# Fitting a helical minibinder to a LuxR-type domain

A largely nonpolar protein surface poses a problem of shape: a binder must shield it from water without crowding it, while accommodating the polar groups around it. The site considered here, on an HTH luxR-type domain-containing protein from Pseudomonas, was such a surface, formed by helices and neighboring loops. All structures were computed, and the effects on binding are estimates that have not been tested experimentally.

Target sequence: MSWIDREAKMGTRSLETLHTYGVKQLTAREVEILKWTAEGKTAGDIAIILSMKERTVHFHVANAVQKMGVCNKTAAVVQAALSGIF

Starting binder sequence: SSAVEALREIKRLIRRDLRSGILSPRETRQLLAELNDIFEEVVEAMPVPESLRRAFEELLDDVLEDVEEIENQ

A model of the two together, with the target as the first chain:
């Protein structure tokens, strides 16, 4: 599938963007971690709150960022807020 | 709302990092451009409450003001 075909397919698919699609694919844990991030909690804080290793928190953040098609967790939180996840 | 408070917290964190030098003015402008692209895309796809639109616009305005202040030093 060419680069051009990918753009056309996106334009005809339910009128949703890649970012909107990525938001739908977030796990409950990923959403939960984004909510704590939006409240100013660090990865270390979140690890304590959710009883997991800090590296596991980073793993979930990286997955959420990738799924949402954004460059970093700040953008992920903003997209989540604007899209009504919060 | 939780969403409005999330945007206010993000604004505070960006301003803190810019003022402390963790973020440069250039990096901050790039981040704001990305956030604005996200905002425009969301607004095209769904209704956004006025309070949330206002909170986002305040984020852009306040952070840009800080960027310009630093650039003019």
């Amino acid at each position: 599938m060419s680069w051009i075909d990918r753009e056309a397919k996106m334009g005809t698919r339910s009128l949703e963007t890649l970012h909107t699609y990525g938001v739908k694919q977030l796990t409950a844990r990923e959403v939960e971690i984004l909510k704590w991030t939006a409240e100013g909690k660090t990865a270390g804080d979140i690890a304590i709150i959710l009883s997991m290793k800090e590296r596991t928190v980073h793993f979930h953040v990286a997955n959420a960022v990738q799924k949402m098609g954004v460059c970093n967790k700040t953008a992920a939180v903003v997209q989540a807020a604007l899209s009504g996840i919060f | 709302s939780s969403a409005v408070e999330a945007l206010r917290e993000i604004k505070r964190l960006i301003r803190r990092d810019l003022r402390s030098g963790i973020l440069s003015p250039r990096e901050t402008r790039q981040l704001l451009a990305e956030l604005n692209d996200i905002f425009e895309e969301v607004v095209e796809a769904m209704p956004v409450p006025e309070s949330l639109r206002r909170a986002f616009e305040e984020l852009l305005d306040d952070v840009l003001e800080d960027v310009e202040e630093i650039e003019n030093q």

Each design was made from, and compared with, the best so far, called the reference. The 73-residue starting minibinder held that role first. Residues belong to the binder unless assigned to the target.

## 1. E9Q, I38V and E41R

In helix 1, E9 lay against target A38, E39 and G40. In helix 2, I38 touched target A75 and Q79, and E41 hydrogen-bonded to target H19. The triple mutant ranked better and became the reference.

Q9 kept the same neighbors, V38 retained only target Q79, and R41 lost the hydrogen bond, merely grazing target G69, V70 and Q79. Elsewhere, L35 gained target T74 and I10 lost target V78. Reduced negative charge or adjusted packing may have helped, but no single mutation could be credited.

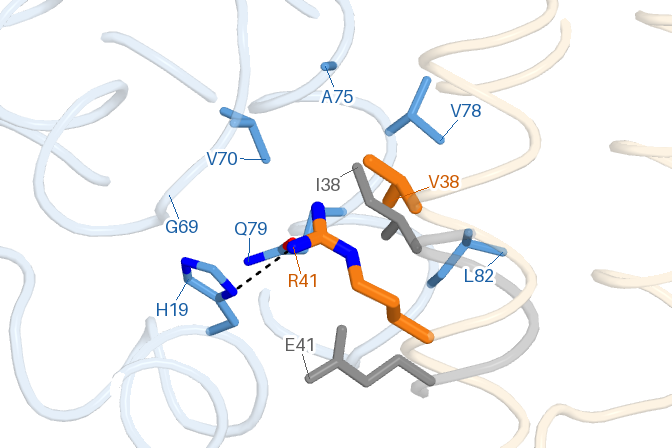
I38V and E41R near target H19, A75 and Q79, with old side chains gray, new ones orange and target residues blue. In every panel, a dashed line is a polar contact in that particular model; the text follows the consensus of the predictions, so the two can differ.

## 2. L13I

L13, in helix 1, only brushed target T37 and G40. Isoleucine was predicted to be tolerated, and the reference stayed. I13 still grazed target G40, suggesting that branching mattered little at this peripheral position.

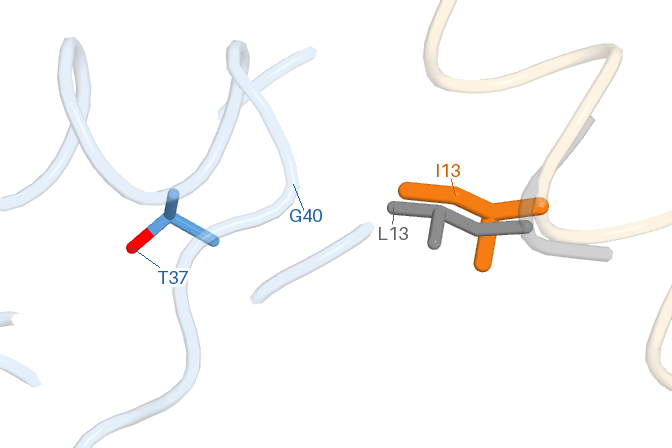
L13I beside target T37 and G40.

## 3. S2N

Near the start of helix 1, S2 rested on target F86. Predicted affinity was about the same with asparagine, which was not retained. N2 met the same ring, so either small polar side chain seemed adequate.

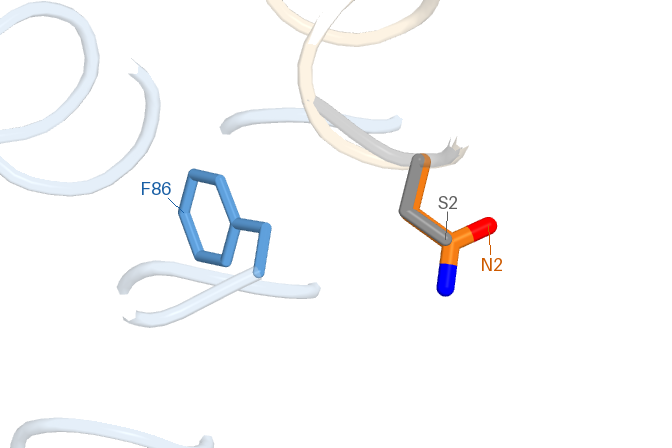
S2N next to target F86.

## 4. V42K, V48N and L52Y

V42 in helix 2 and L52 in helix 3 both pressed against target L82, which the loop residue V48 touched lightly. Together the mutations were predicted to be severely damaging, and they were discarded. No reliable binding arrangement emerged. Placing charged and polar groups around a leucine was probably costly, although the individual effects could not be separated.

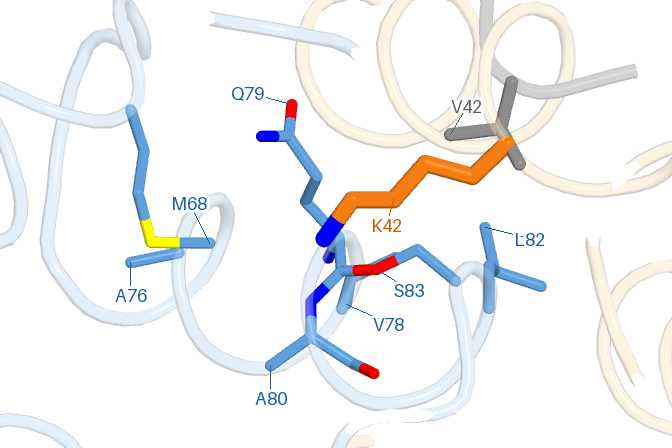
V42K overlaid on the reference pose, near target Q79, L82 and S83.

## 5. L7V

From helix 1, L7 reached target V78 and A81. Predicted affinity fell sharply with valine, so leucine stayed. V7 lost target V78 and scarcely reached target A81. Both side chains are hydrophobic, which pointed to a need for length, though valine's lower helix propensity may have contributed.

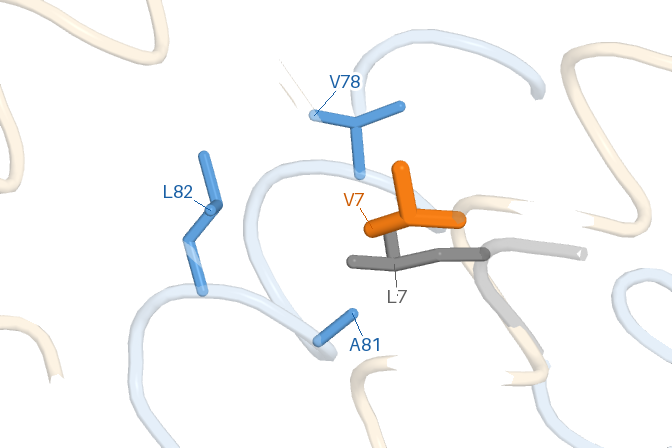
L7V with target V78, A81 and L82.

## 6. A6L, I10Y and L31T

In helix 1, A6 contacted target F86, and I10 met target T74 and V77. L31 in helix 2 also touched target T74. This design ranked far worse and was set aside. Its placement on the target was uncertain. Crowding at positions 6 and 10, or lost nonpolar surface at 31, could have been responsible.

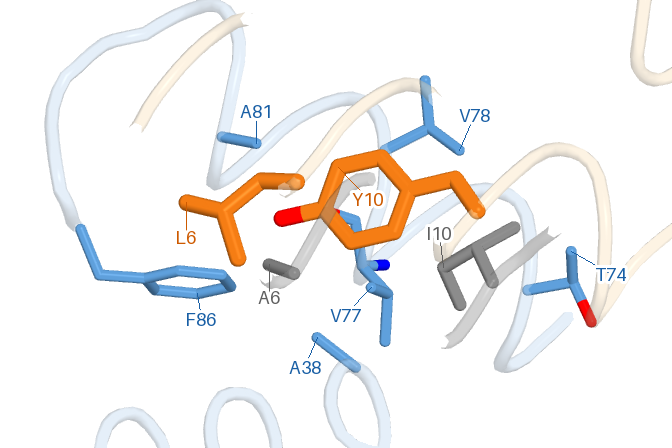
I10Y and A6L near target T74, V77 and F86.

## 7. E57T

E57 sat in helix 3 without lasting contact with the target. Threonine was predicted to improve binding greatly, and this design became the reference. T57 made no persistent contact either, so the contacts did not explain the gain. An indirect effect on charge or helix arrangement was possible.

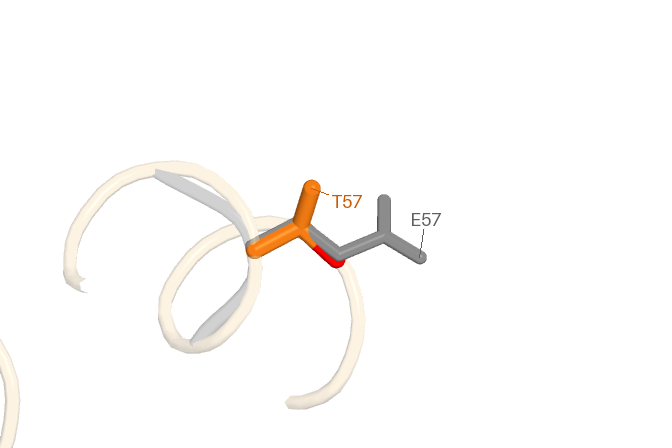
E57T, with the earlier binder overlaid on the new pose and no target residue close enough to draw.

## 8. L52F

L52 in helix 3 lay against target L82. With phenylalanine, predicted affinity was much lower, and the reference stood. The complex could not be modeled with confidence. The aromatic ring may have been too bulky, an interpretation also consistent with tyrosine in design 4.

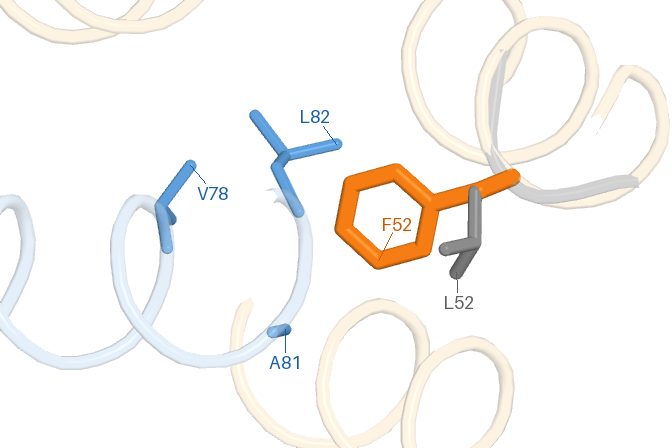
L52F overlaid on the reference pose, beside target V78, A81 and L82.

## 9. E34I

In the reference, E34 of helix 2 touched target C71 and hydrogen-bonded to target N72. Isoleucine was predicted to impair binding severely and was rejected. No dependable pose was obtained. Its side chain cannot form hydrogen bonds, so it probably suited this target loop poorly.

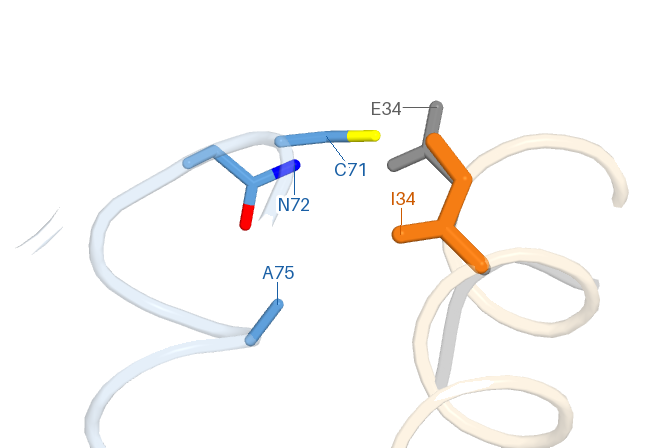
E34I placed on the reference pose, near target C71, N72 and A75.

## 10. A3V

The methyl group of A3, in helix 1, met target A81. The valine design ranked far worse, leaving alanine in place. Its binding geometry was unresolved, but a close approach between helices may have left no room for two more methyl groups.

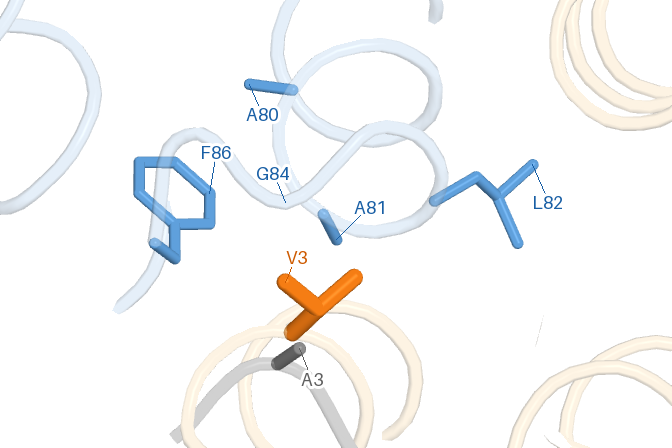
A3V superimposed on the reference pose, near target A81 and F86.

## 11. F39M

F39 in helix 2 leaned on target L82. Methionine left predicted affinity essentially unchanged and was not adopted. M39 preserved the contact, suggesting that a flexible hydrophobic chain could stand in for the ring.

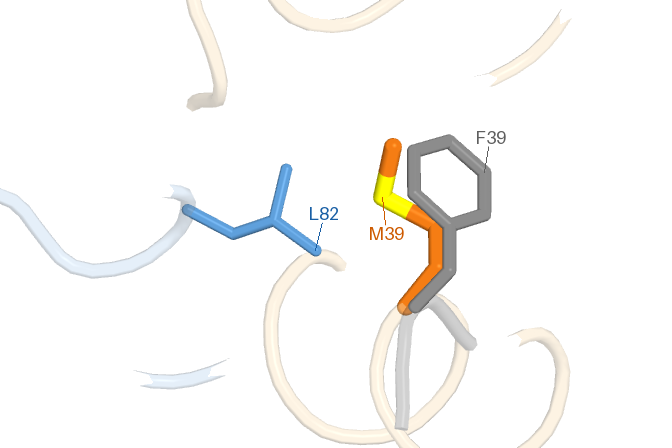
F39M beside target L82.

## 12. E44W

E44, in helix 2, had no consistent partner on the target. Tryptophan was predicted to be tolerated, and the reference was kept. W44 reached target L15, but this added contact outside the main patch apparently brought no net benefit.

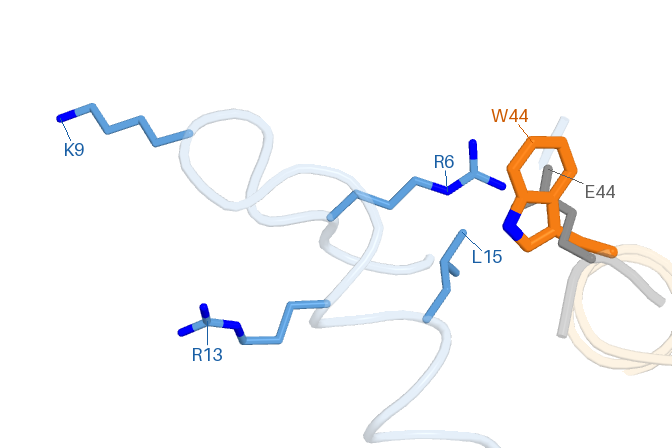
E44W with target R6, K9, R13 and L15.

## 13. L35T

L35 in helix 2 spanned target T74, A75 and V78. Predicted affinity fell steeply with threonine, which was dropped. T35 retained only target V78. The shorter, more polar side chain probably left the center of the site poorly covered.

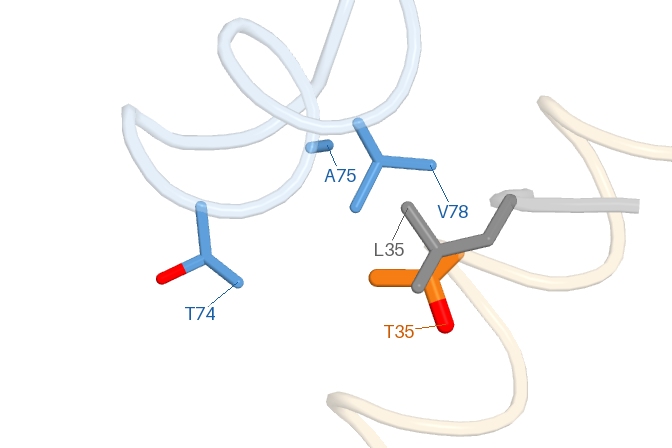
L35T facing target T74, A75 and V78.

## 14. E44D

This mutation shortened E44, which lacked a stable target contact, while preserving its charge. The design ranked about level with the reference and did not replace it. D44 also found no steady partner. Together with design 12, this suggested a permissive position.

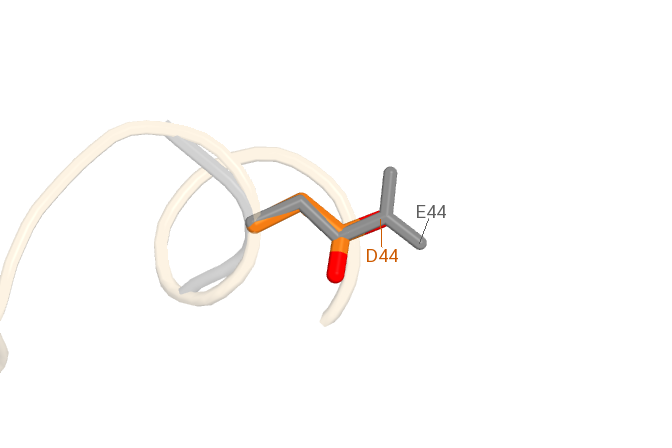
E44D, with the earlier binder laid onto the new pose and no target residue within drawing range.

## 15. A6K, E34Q and V38I

A6 touched target F86, E34 engaged target C71 and N72, and V38 met target Q79. Predicted affinity was far lower for the combination, and the reference remained. The new contacts could not be assigned reliably. Because the starting design had accommodated I38, suspicion fell more on the long, charged K6 or the lost charge at position 34, but neither mutation was tested alone.

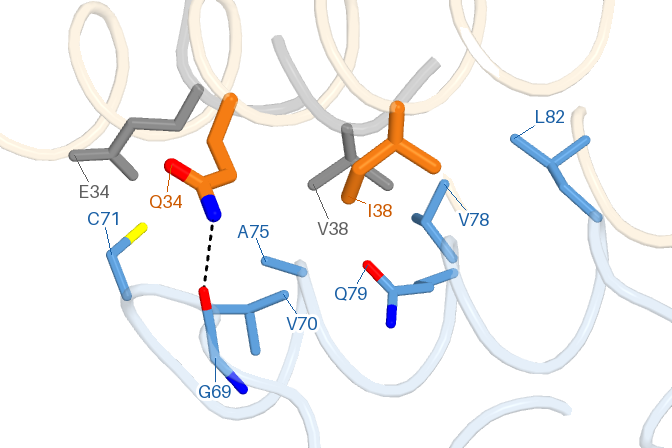
V38I and E34Q near target C71, A75 and Q79.

## 16. L7S, E44Y and A45Y

L7 covered target V78 and A81. In helix 2, E44 had no regular contact and A45 skimmed target Y21. The mutations were predicted to be highly damaging and were not carried forward. Modeling gave no trustworthy arrangement. Shortening L7 was a plausible cause, given design 5, although the tyrosines could also have contributed.

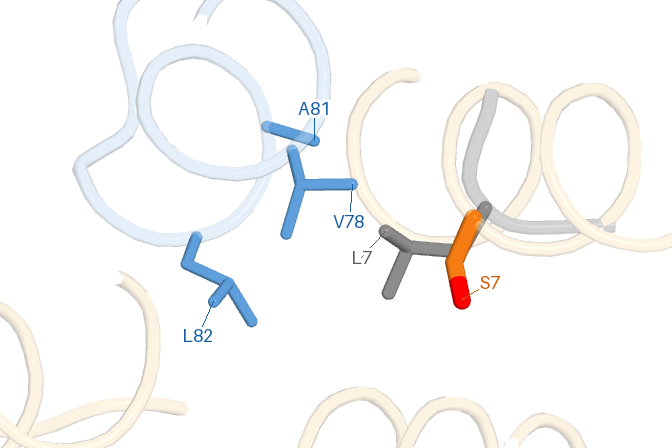
L7S overlaid on the reference pose, with target V78, A81 and L82.

## What the predictions favored

Design 7 was the best overall. It carried E9Q, I38V, E41R and E57T, ranked far better than the start, and had a confidently modeled interface.

Final binder sequence: SSAVEALRQIKRLIRRDLRSGILSPRETRQLLAELNDVFERVVEAMPVPESLRRAFTELLDDVLEDVEEIENQ

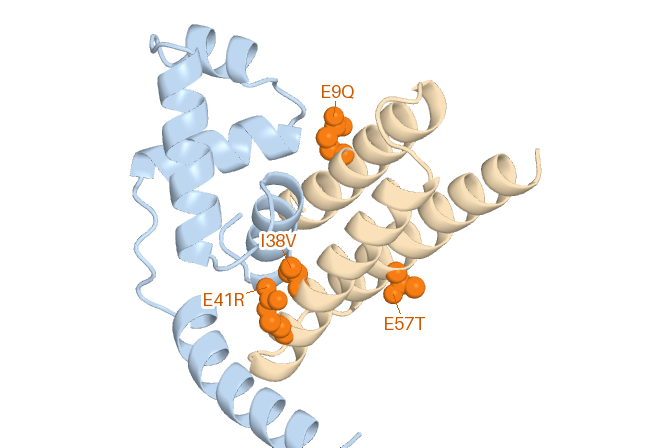
The final complex, with the target pale blue, the binder pale orange and side chains that differ from the start as orange spheres.

The predictions favored closely sized hydrophobic side chains along the target helix from T74 to S83. Leucine suited positions 7 and 35, both reaching target V78, while alanine suited position 3. F39, V42 and L52 surrounded target L82, with methionine tolerated at 39. A6, I10, L31, M46 and F56 added nonpolar contacts, although these, like V42, were never changed alone. Beside target C71 and N72, a hydrogen-bonding glutamate was preferred at position 34.

Q9, V38 and R41 were favored as a group, and T57 for reasons the contacts did not reveal. Positions 2, 13 and 44 accepted the single substitutions tried. For predicted affinity, the changes to avoid were shortening L7 or L35, enlarging A3, putting an aromatic ring at 52 and making position 34 hydrophobic.